The target is a plasmid stabilization protein.

Target sequence: MYAIKTHPLVEEDLKNFDHSLIVLIFKKLTQLQHSPLLGQPLGNKNNLDLSGYYKTYVAKKQVRIVYKIIENELVIYVVTVGKREEMEVYKEAMKRV

Starting minibinder: GKKDKKKKKKAKKKIKKIIKKYFKKMAKKNKKKDDNGDKFLKFDEKQLKEFEKDMEKVKKEMN

The two are predicted to dock like this:
Amino acid sequence: MYAIKTHPLVEEDLKNFDHSLIVLIFKKLTQLQHSPLLGQPLGNKNNLDLSGYYKTYVAKKQVRIVYKIIENELVIYVVTVGKREEMEVYKEAMKRV
Amino acid sequence: GKKDKKKKKKAKKKIKKIIKKYFKKMAKKNKKKDDNGDKFLKFDEKQLKEFEKDMEKVKKEMN
């Protein structure tokens, strides 16, 4: 089972969501601890290089979680949790890495 | 109206406190921190169930 490591701003990201979405986000993070590969790999697209990172969704793509799997430490590093604006979430993730 | 907005503002304050509470509970008390101040969390099912219960109480108070 993996541990979750979050960028310091992820706690602030969560405060922008409704309570029901926050619950679903926590459930997704718990799921990631047991199934790190449930997300989709990211790459270099639109001049944003997030190769080695993954994305997964919450609540019918209302929320996107960007994360990295650090297998040798059994850690999932969560970089960003954002609303569906895809490029804004990826731009924010690039600032944090 | 005014009553709905006040209820939502009060509920948001409670939600923020719950998030902070469970980030602290889920964070391991290690002296070692990442250079960037990253937080290490270990989610267990008991803490997740408690989190869900606290959030459900806030949802019911919004009625």
């Amino acid at each position: 089972m993996y541990a979750i490591k979050t960028h310091p701003l992820v706690e602030e990201d969560l405060k922008n969501f409704d309570h029901s979405l926050i619950v679903l986000i926590f459930k997704k993070l718990t799921q990631l601890q047991h199934s790190p590969l449930l997300g989709q790999p990211l790459g270099n697209k639109n001049n944003l290089d997030l190769s080695g990172y993954y994305k997964t969704y919450v609540a019918k793509k209302q929320v996107r979680i960007v994360y990295k799997i650090i297998e040798n430490e059994l850690v999932i590093y969560v970089v960003t949790v954002g609303k569906r604006e895809e490029m804004e979430v990826y731009k924010e993730a690039m600032k944090r890495v | 109206g005014k009553k709905d907005k006040k209820k939502k503002k009060k509920a948001k304050k409670k939600i923020k406190k719950i998030i902070k509470k469970y980030f602290k509970k889920m964070a391991k008390k290690n002296k070692k921190k990442d250079d960037n101040g990253d937080k290490f969390l270990k989610f267990d099912e008991k803490q997740l169930k408690e989190f869900e219960k606290d959030m459900e109480k806030v949802k019911k108070e919004m009625n």

All structures and outcomes here are computed predictions, untested by experiment.

Trial 1 changes binder Ile15 to Lys, Tyr22 to Arg, Asn36 to His and Met55 to Arg. Ile15, in helix 1, rests on target His19, and Met55, in helix 2, covers target His19, Ile22 and Val23. The other two only graze the target. Versus the starting design, this variant is predicted to bind far worse. It finds no reliable pose. Positive charges crowding a largely nonpolar patch may be responsible, but no mutation is isolated.

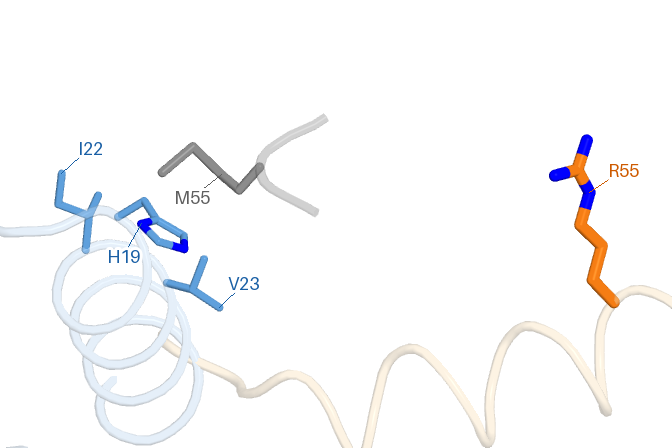
Binder Met55 to Arg, overlaid on the earlier pose, with the old side chain gray, the new one orange and target His19, Ile22 and Val23 blue. Each close-up shows one of several predicted models, with close polar atoms joined by dashes; the discussion ignores those that don't recur across predictions.

Trial 2 returns to the starting design and changes Leu48 to Ala in helix 2, where the leucine lies against target Phe26 and Lys27. Introducing this mutation is expected to lower binding. The pose becomes uncertain, probably because alanine is too short to cover the aromatic ring.

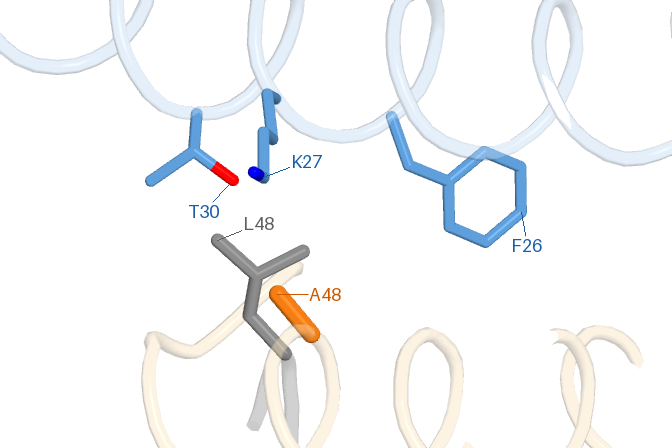
Binder Leu48 to Ala, near target Phe26, Lys27 and Thr30.

Trial 3 changes Phe23 to Met in helix 1 and Phe51 to Leu in helix 2. Phe23 touches target Glu11, Leu14 and Phe26, while Phe51 touches target Ile22, Val23 and Phe26. Once both mutations are made, the binder is predicted to grip more tightly, and it becomes the current lead. Met23 meets target Thr6 and Phe26, Leu51 meets target Val23 and Phe26, and binder Met26 gains contacts with target Thr30 and Gln33. Slimmer hydrophobic side chains may fit better around Phe26, though neither mutation can be credited alone.

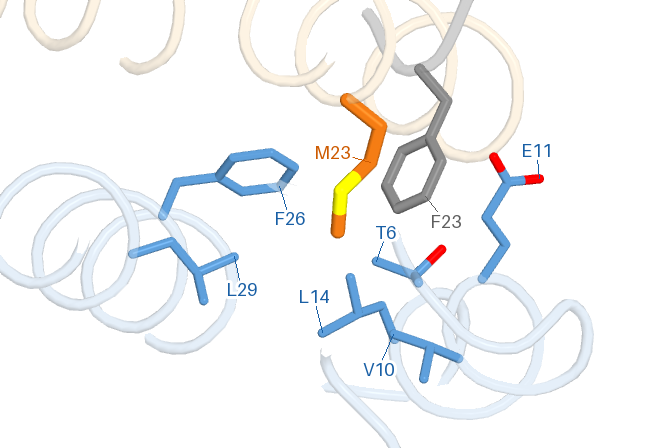
Binder Phe23 to Met, near target Thr6, Glu11, Leu14 and Phe26.

Trial 4 changes Ile15 to Asn and Leu48 to Trp. Ile15 contacts target His19, and Leu48 contacts target Phe26 and Lys27. With this pair, the binder is expected to bind far less avidly than the current lead. No dependable pose emerges. Tryptophan may be too bulky here, and asparagine gives up nonpolar surface.

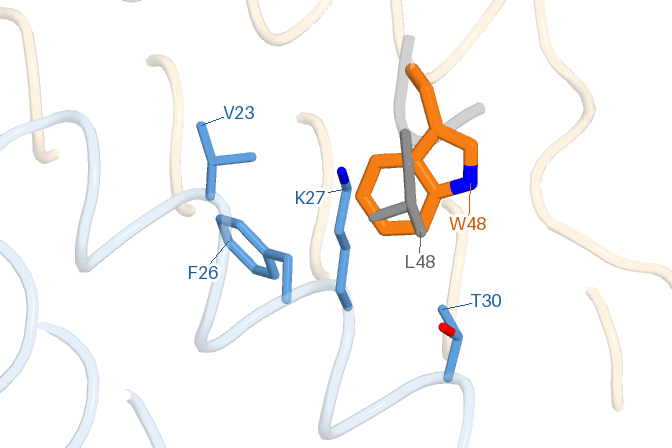
Binder Leu48 to Trp, near target Val23, Phe26, Lys27 and Thr30.

Trial 5 changes Lys39 to Tyr in the binder's strand. In the current lead, this lysine holds no steady contact. The modelled binder now binds less readily. Tyrosine finds no lasting partner either, and binder Met26 loses its backbone hydrogen bond to target Gln33. The local contacts do not explain the decline.

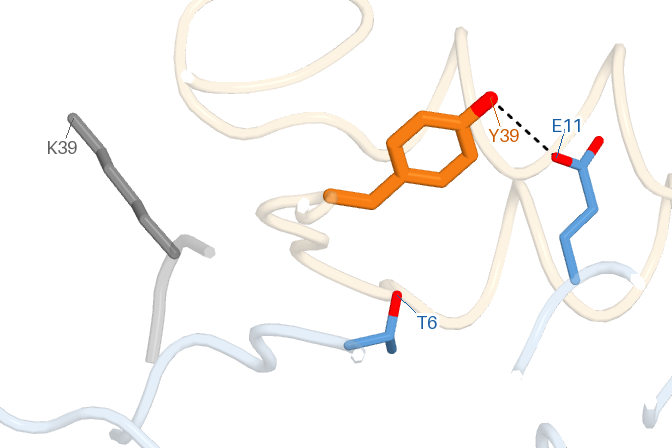
Binder Lys39 to Tyr, near target Thr6 and Glu11.

Trial 6 changes Lys12 to Thr in helix 1 and Leu51 to Thr. Lys12 hydrogen-bonds to target Asn16, and Leu51 sits on target Val23 and Phe26. Versus the current lead, the pair is predicted to bind far worse. The binder cannot be placed reliably. Threonine may be too short for the hydrogen bond, too polar for the hydrophobic patch, or both.

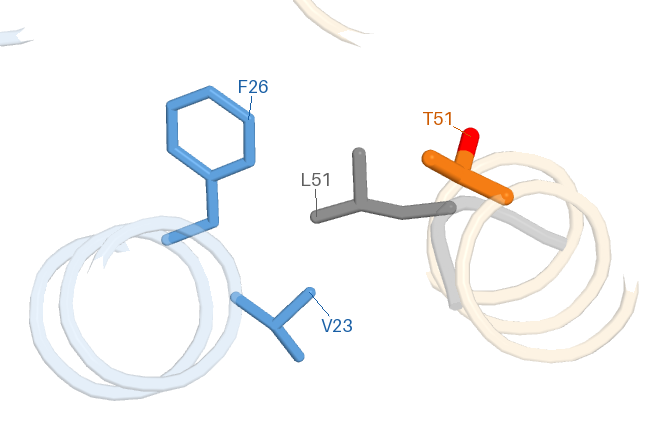
Binder Leu51 to Thr, near target Val23 and Phe26.

Trial 7 changes Asp38 to Ser, at a loop position with no stable contact in the current lead. Introducing serine is predicted to leave binding about the same, and it is not kept. Although binder Met23 gains contact with target Leu29, the serine itself stays unengaged, which may explain why little changes.

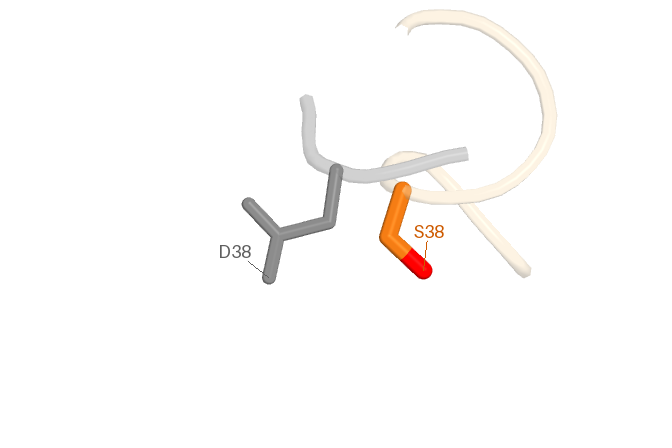
Binder Asp38 to Ser, with no target residue close enough to draw.

Trial 8 changes Lys20 to Tyr, Lys29 to Trp, Lys31 to Tyr and Met62 to Ala. Loop residue Lys29 touches target Met1 and pairs its backbone with target Ala3, while the others merely brush the target. Once these mutations are made, the computed grip is far looser. No convincing pose remains. Bulky rings may distort the loop, but the effects cannot be separated.

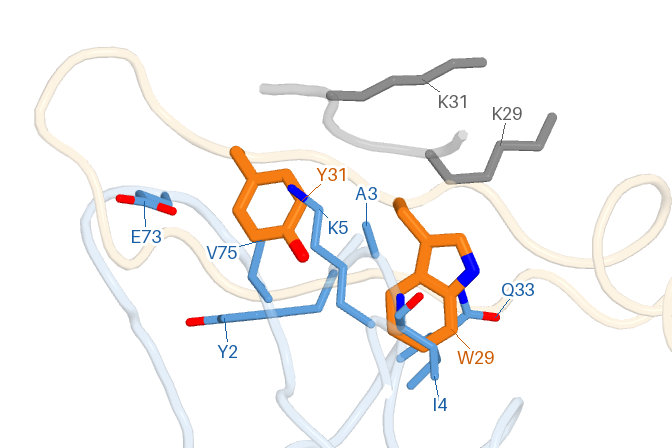
Binder Lys29 to Trp and Lys31 to Tyr, overlaid on the earlier pose near target Tyr2, Ala3, Ile4 and Lys5.

Trial 9 changes Asp35 to His, at a loop position lacking a steady partner. With histidine, the binder is expected to bind much as before, and the current lead stays. His35 also makes no lasting contact, and a hydrogen bond from binder Asp44 to target His34 disappears at little apparent cost.

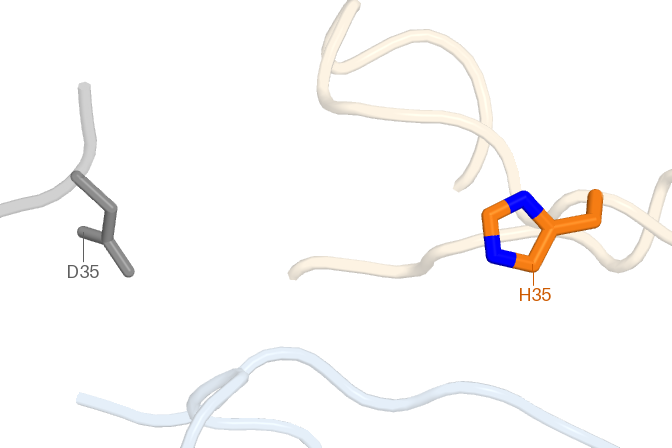
Binder Asp35 to His, with no target residue close enough to draw.

Trial 10 changes Phe43 to Ile in the loop after the strand. In the current lead, the ring has no consistent contact. The modelled binder now binds more readily, and the mutation is carried forward. Ile43 settles against target Leu29 and Thr30, and the pose shifts, bringing binder Ile15 onto target Asp18 and binder Asp38 onto target Lys5. A compact, branched side chain probably suits this helical surface better.

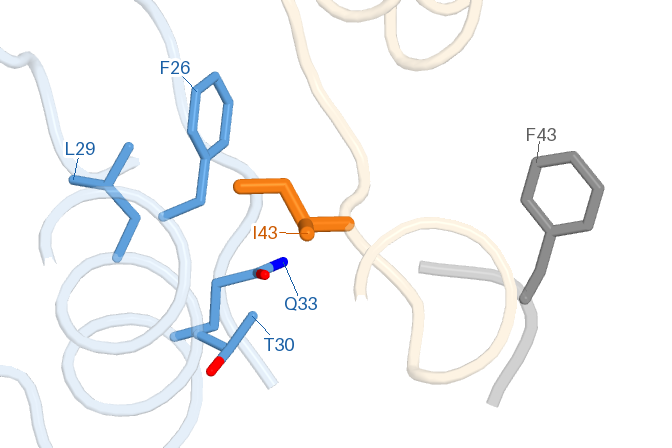
Binder Phe43 to Ile, near target Phe26, Leu29, Thr30 and Gln33.

Trial 11 combines Asp38 to Ser with Lys39 to Tyr. In the shifted pose, Asp38 touches target Tyr77 and forms a salt bridge with target Lys5. Lys39 forms one with target Glu11 and pairs its backbone with target Thr6. Upon these mutations, the complex is predicted to form more readily, so both join the current lead.

Those salt bridges go, but Ser38 hydrogen-bonds to the Thr6 backbone, and Tyr39 keeps its pairing while adding a backbone hydrogen bond to Thr6. Binder Ile43 also reaches target Gln33. Neither mutation helped alone earlier, so their value may depend on the new pose or on each other.

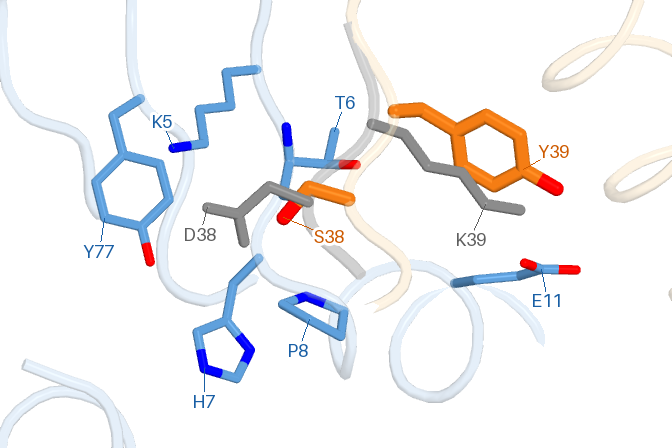
Binder Asp38 to Ser and Lys39 to Tyr, near target Lys5, Thr6, Glu11 and Tyr77.

Trial 12 changes Ile15 to Asn and Lys16 to Glu in helix 1. Ile15 lies on target Asp18 and His19, and Lys16 on target Lys15. Versus the current lead, this variant is predicted to bind worse. Asn15 contacts target Ile22 instead, Glu16 stays on Lys15, and binder Tyr39 loses its added hydrogen bond. Lost packing at His19 is a plausible cause.

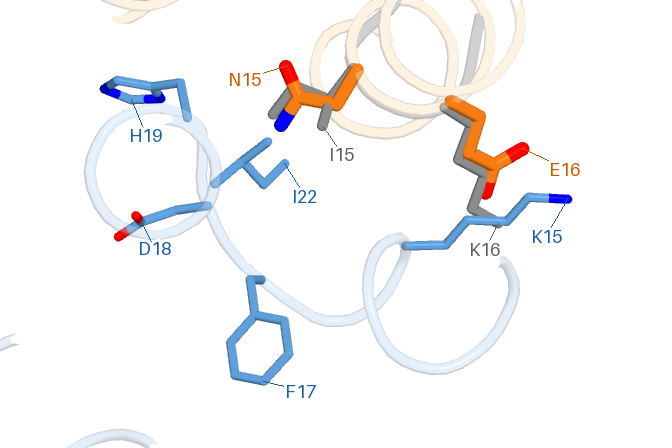
Binder Ile15 to Asn and Lys16 to Glu, near target Lys15, Asp18, His19 and Ile22.

Trial 13 makes Lys16 to Glu alone, at the same contact with target Lys15. Introducing it is expected to leave binding intact, and the current lead stands. Glu16 touches Lys15 without forming a salt bridge, so charge seems to matter little here. This points to Asn15 as the liability in trial 12.

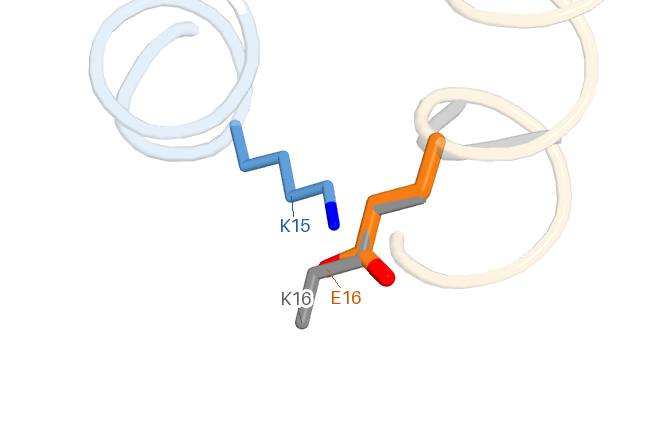
Binder Lys16 to Glu, beside target Lys15.

Trial 14 pairs Ile15 to Asn with Phe40 to Val. Ile15 touches target Asp18 and His19, and strand residue Phe40 touches target Lys5. Once both are changed, the predicted grip is looser. Val40 still meets Lys5, while Asn15 touches target Ile22 and hydrogen-bonds to the backbone of target Phe17. That bond may not repay the lost isoleucine packing, although valine could share the blame.

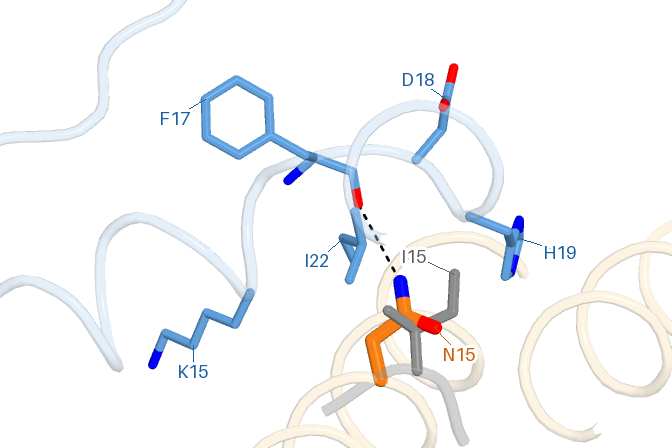
Binder Ile15 to Asn, near target Phe17, Asp18, His19 and Ile22.

Trial 15 changes Lys16 to Glu and, in the loop, Asp34 to Met, Asn36 to Ile and Ser38 to Tyr. Lys16 touches target Lys15, Asp34 and Asn36 skim target Lys5 and Pro8 respectively, and Ser38 engages target Lys5 and Thr6. With these mutations, the binder is predicted to bind more avidly, and all four are kept.

Tyr38 spreads across target Lys5, His7, Pro8 and Tyr77, and binder Asp35 gains a salt bridge with Lys5. Glu16 stays on Lys15, while Met34 and Ile36 have no steady partners. The ring's broad packing is a likely contributor, but it is not tested alone.

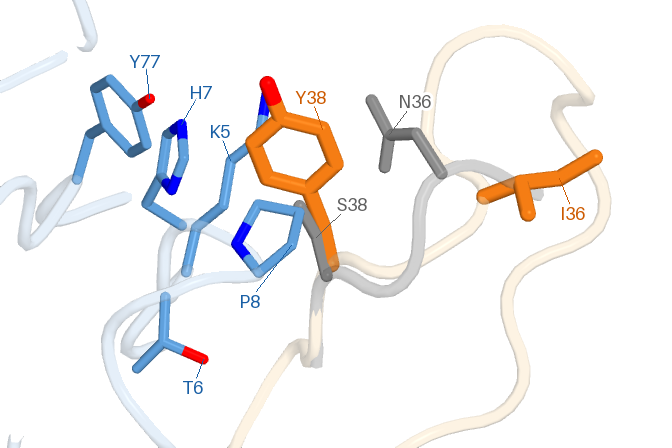
Binder Ser38 to Tyr and Asn36 to Ile, near target Lys5, His7, Pro8 and Tyr77.

Trial 16 changes Ile15 to Asn and Lys42 to Met. Ile15 still covers target Asp18 and His19, and loop residue Lys42 leans on target Ala3. The modelled binder now binds far less readily, and neither mutation is kept. Its pose is unresolved. Every variant carrying Asn15 fares worse, which implicates that residue, though Met42 may add to the loss.

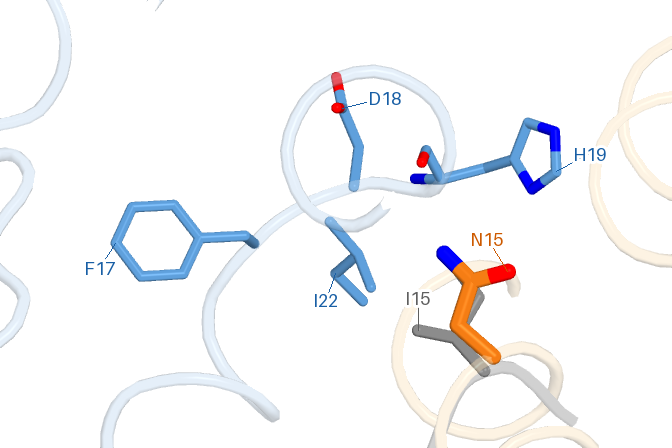
Binder Ile15 to Asn, beside target Phe17, Asp18, His19 and Ile22.

The best design overall comes from trial 15 and is predicted to bind far better than the start, with a confidently modelled interface. It carries Lys16 to Glu, Phe23 to Met, Asp34 to Met, Asn36 to Ile, Asp38 to Tyr, Lys39 to Tyr, Phe43 to Ile and Phe51 to Leu.

Final sequence: GKKDKKKKKKAKKKIEKIIKKYMKKMAKKNKKKMDIGYYFLKIDEKQLKELEKDMEKVKKEMN

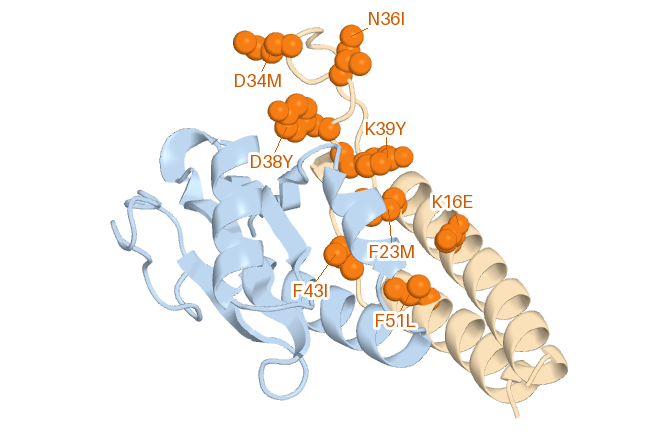
The final complex, with the target pale blue, the binder pale orange and side chains that differ from the start as orange spheres.

For this target, the predictions favor medium-sized hydrophobic side chains over its helical face. Binder Met23, Met26, Leu48 and Leu51 surround target Phe26, and binder Ile43 covers target Leu29 and Gln33. Binder Ile15, Ile19 and Met55 cover the patch around target His19 and Ile22. The predictions also favor a strand whose positions 39 and 41 pair with the backbone of target Thr6 and Ile4, with an aromatic ring at binder position 38 beside target Pro8 and Tyr77. In the best model, binder Lys20, Asp35 and Glu52 add salt bridges to target Glu11, Lys5 and Lys27, respectively.

The predictions argue against shrinking binder Leu48 to alanine or making position 15 polar. Less certainly, since these came only in combinations, they disfavor Trp48, Thr51, Arg55 and large rings at binder positions 29 and 31.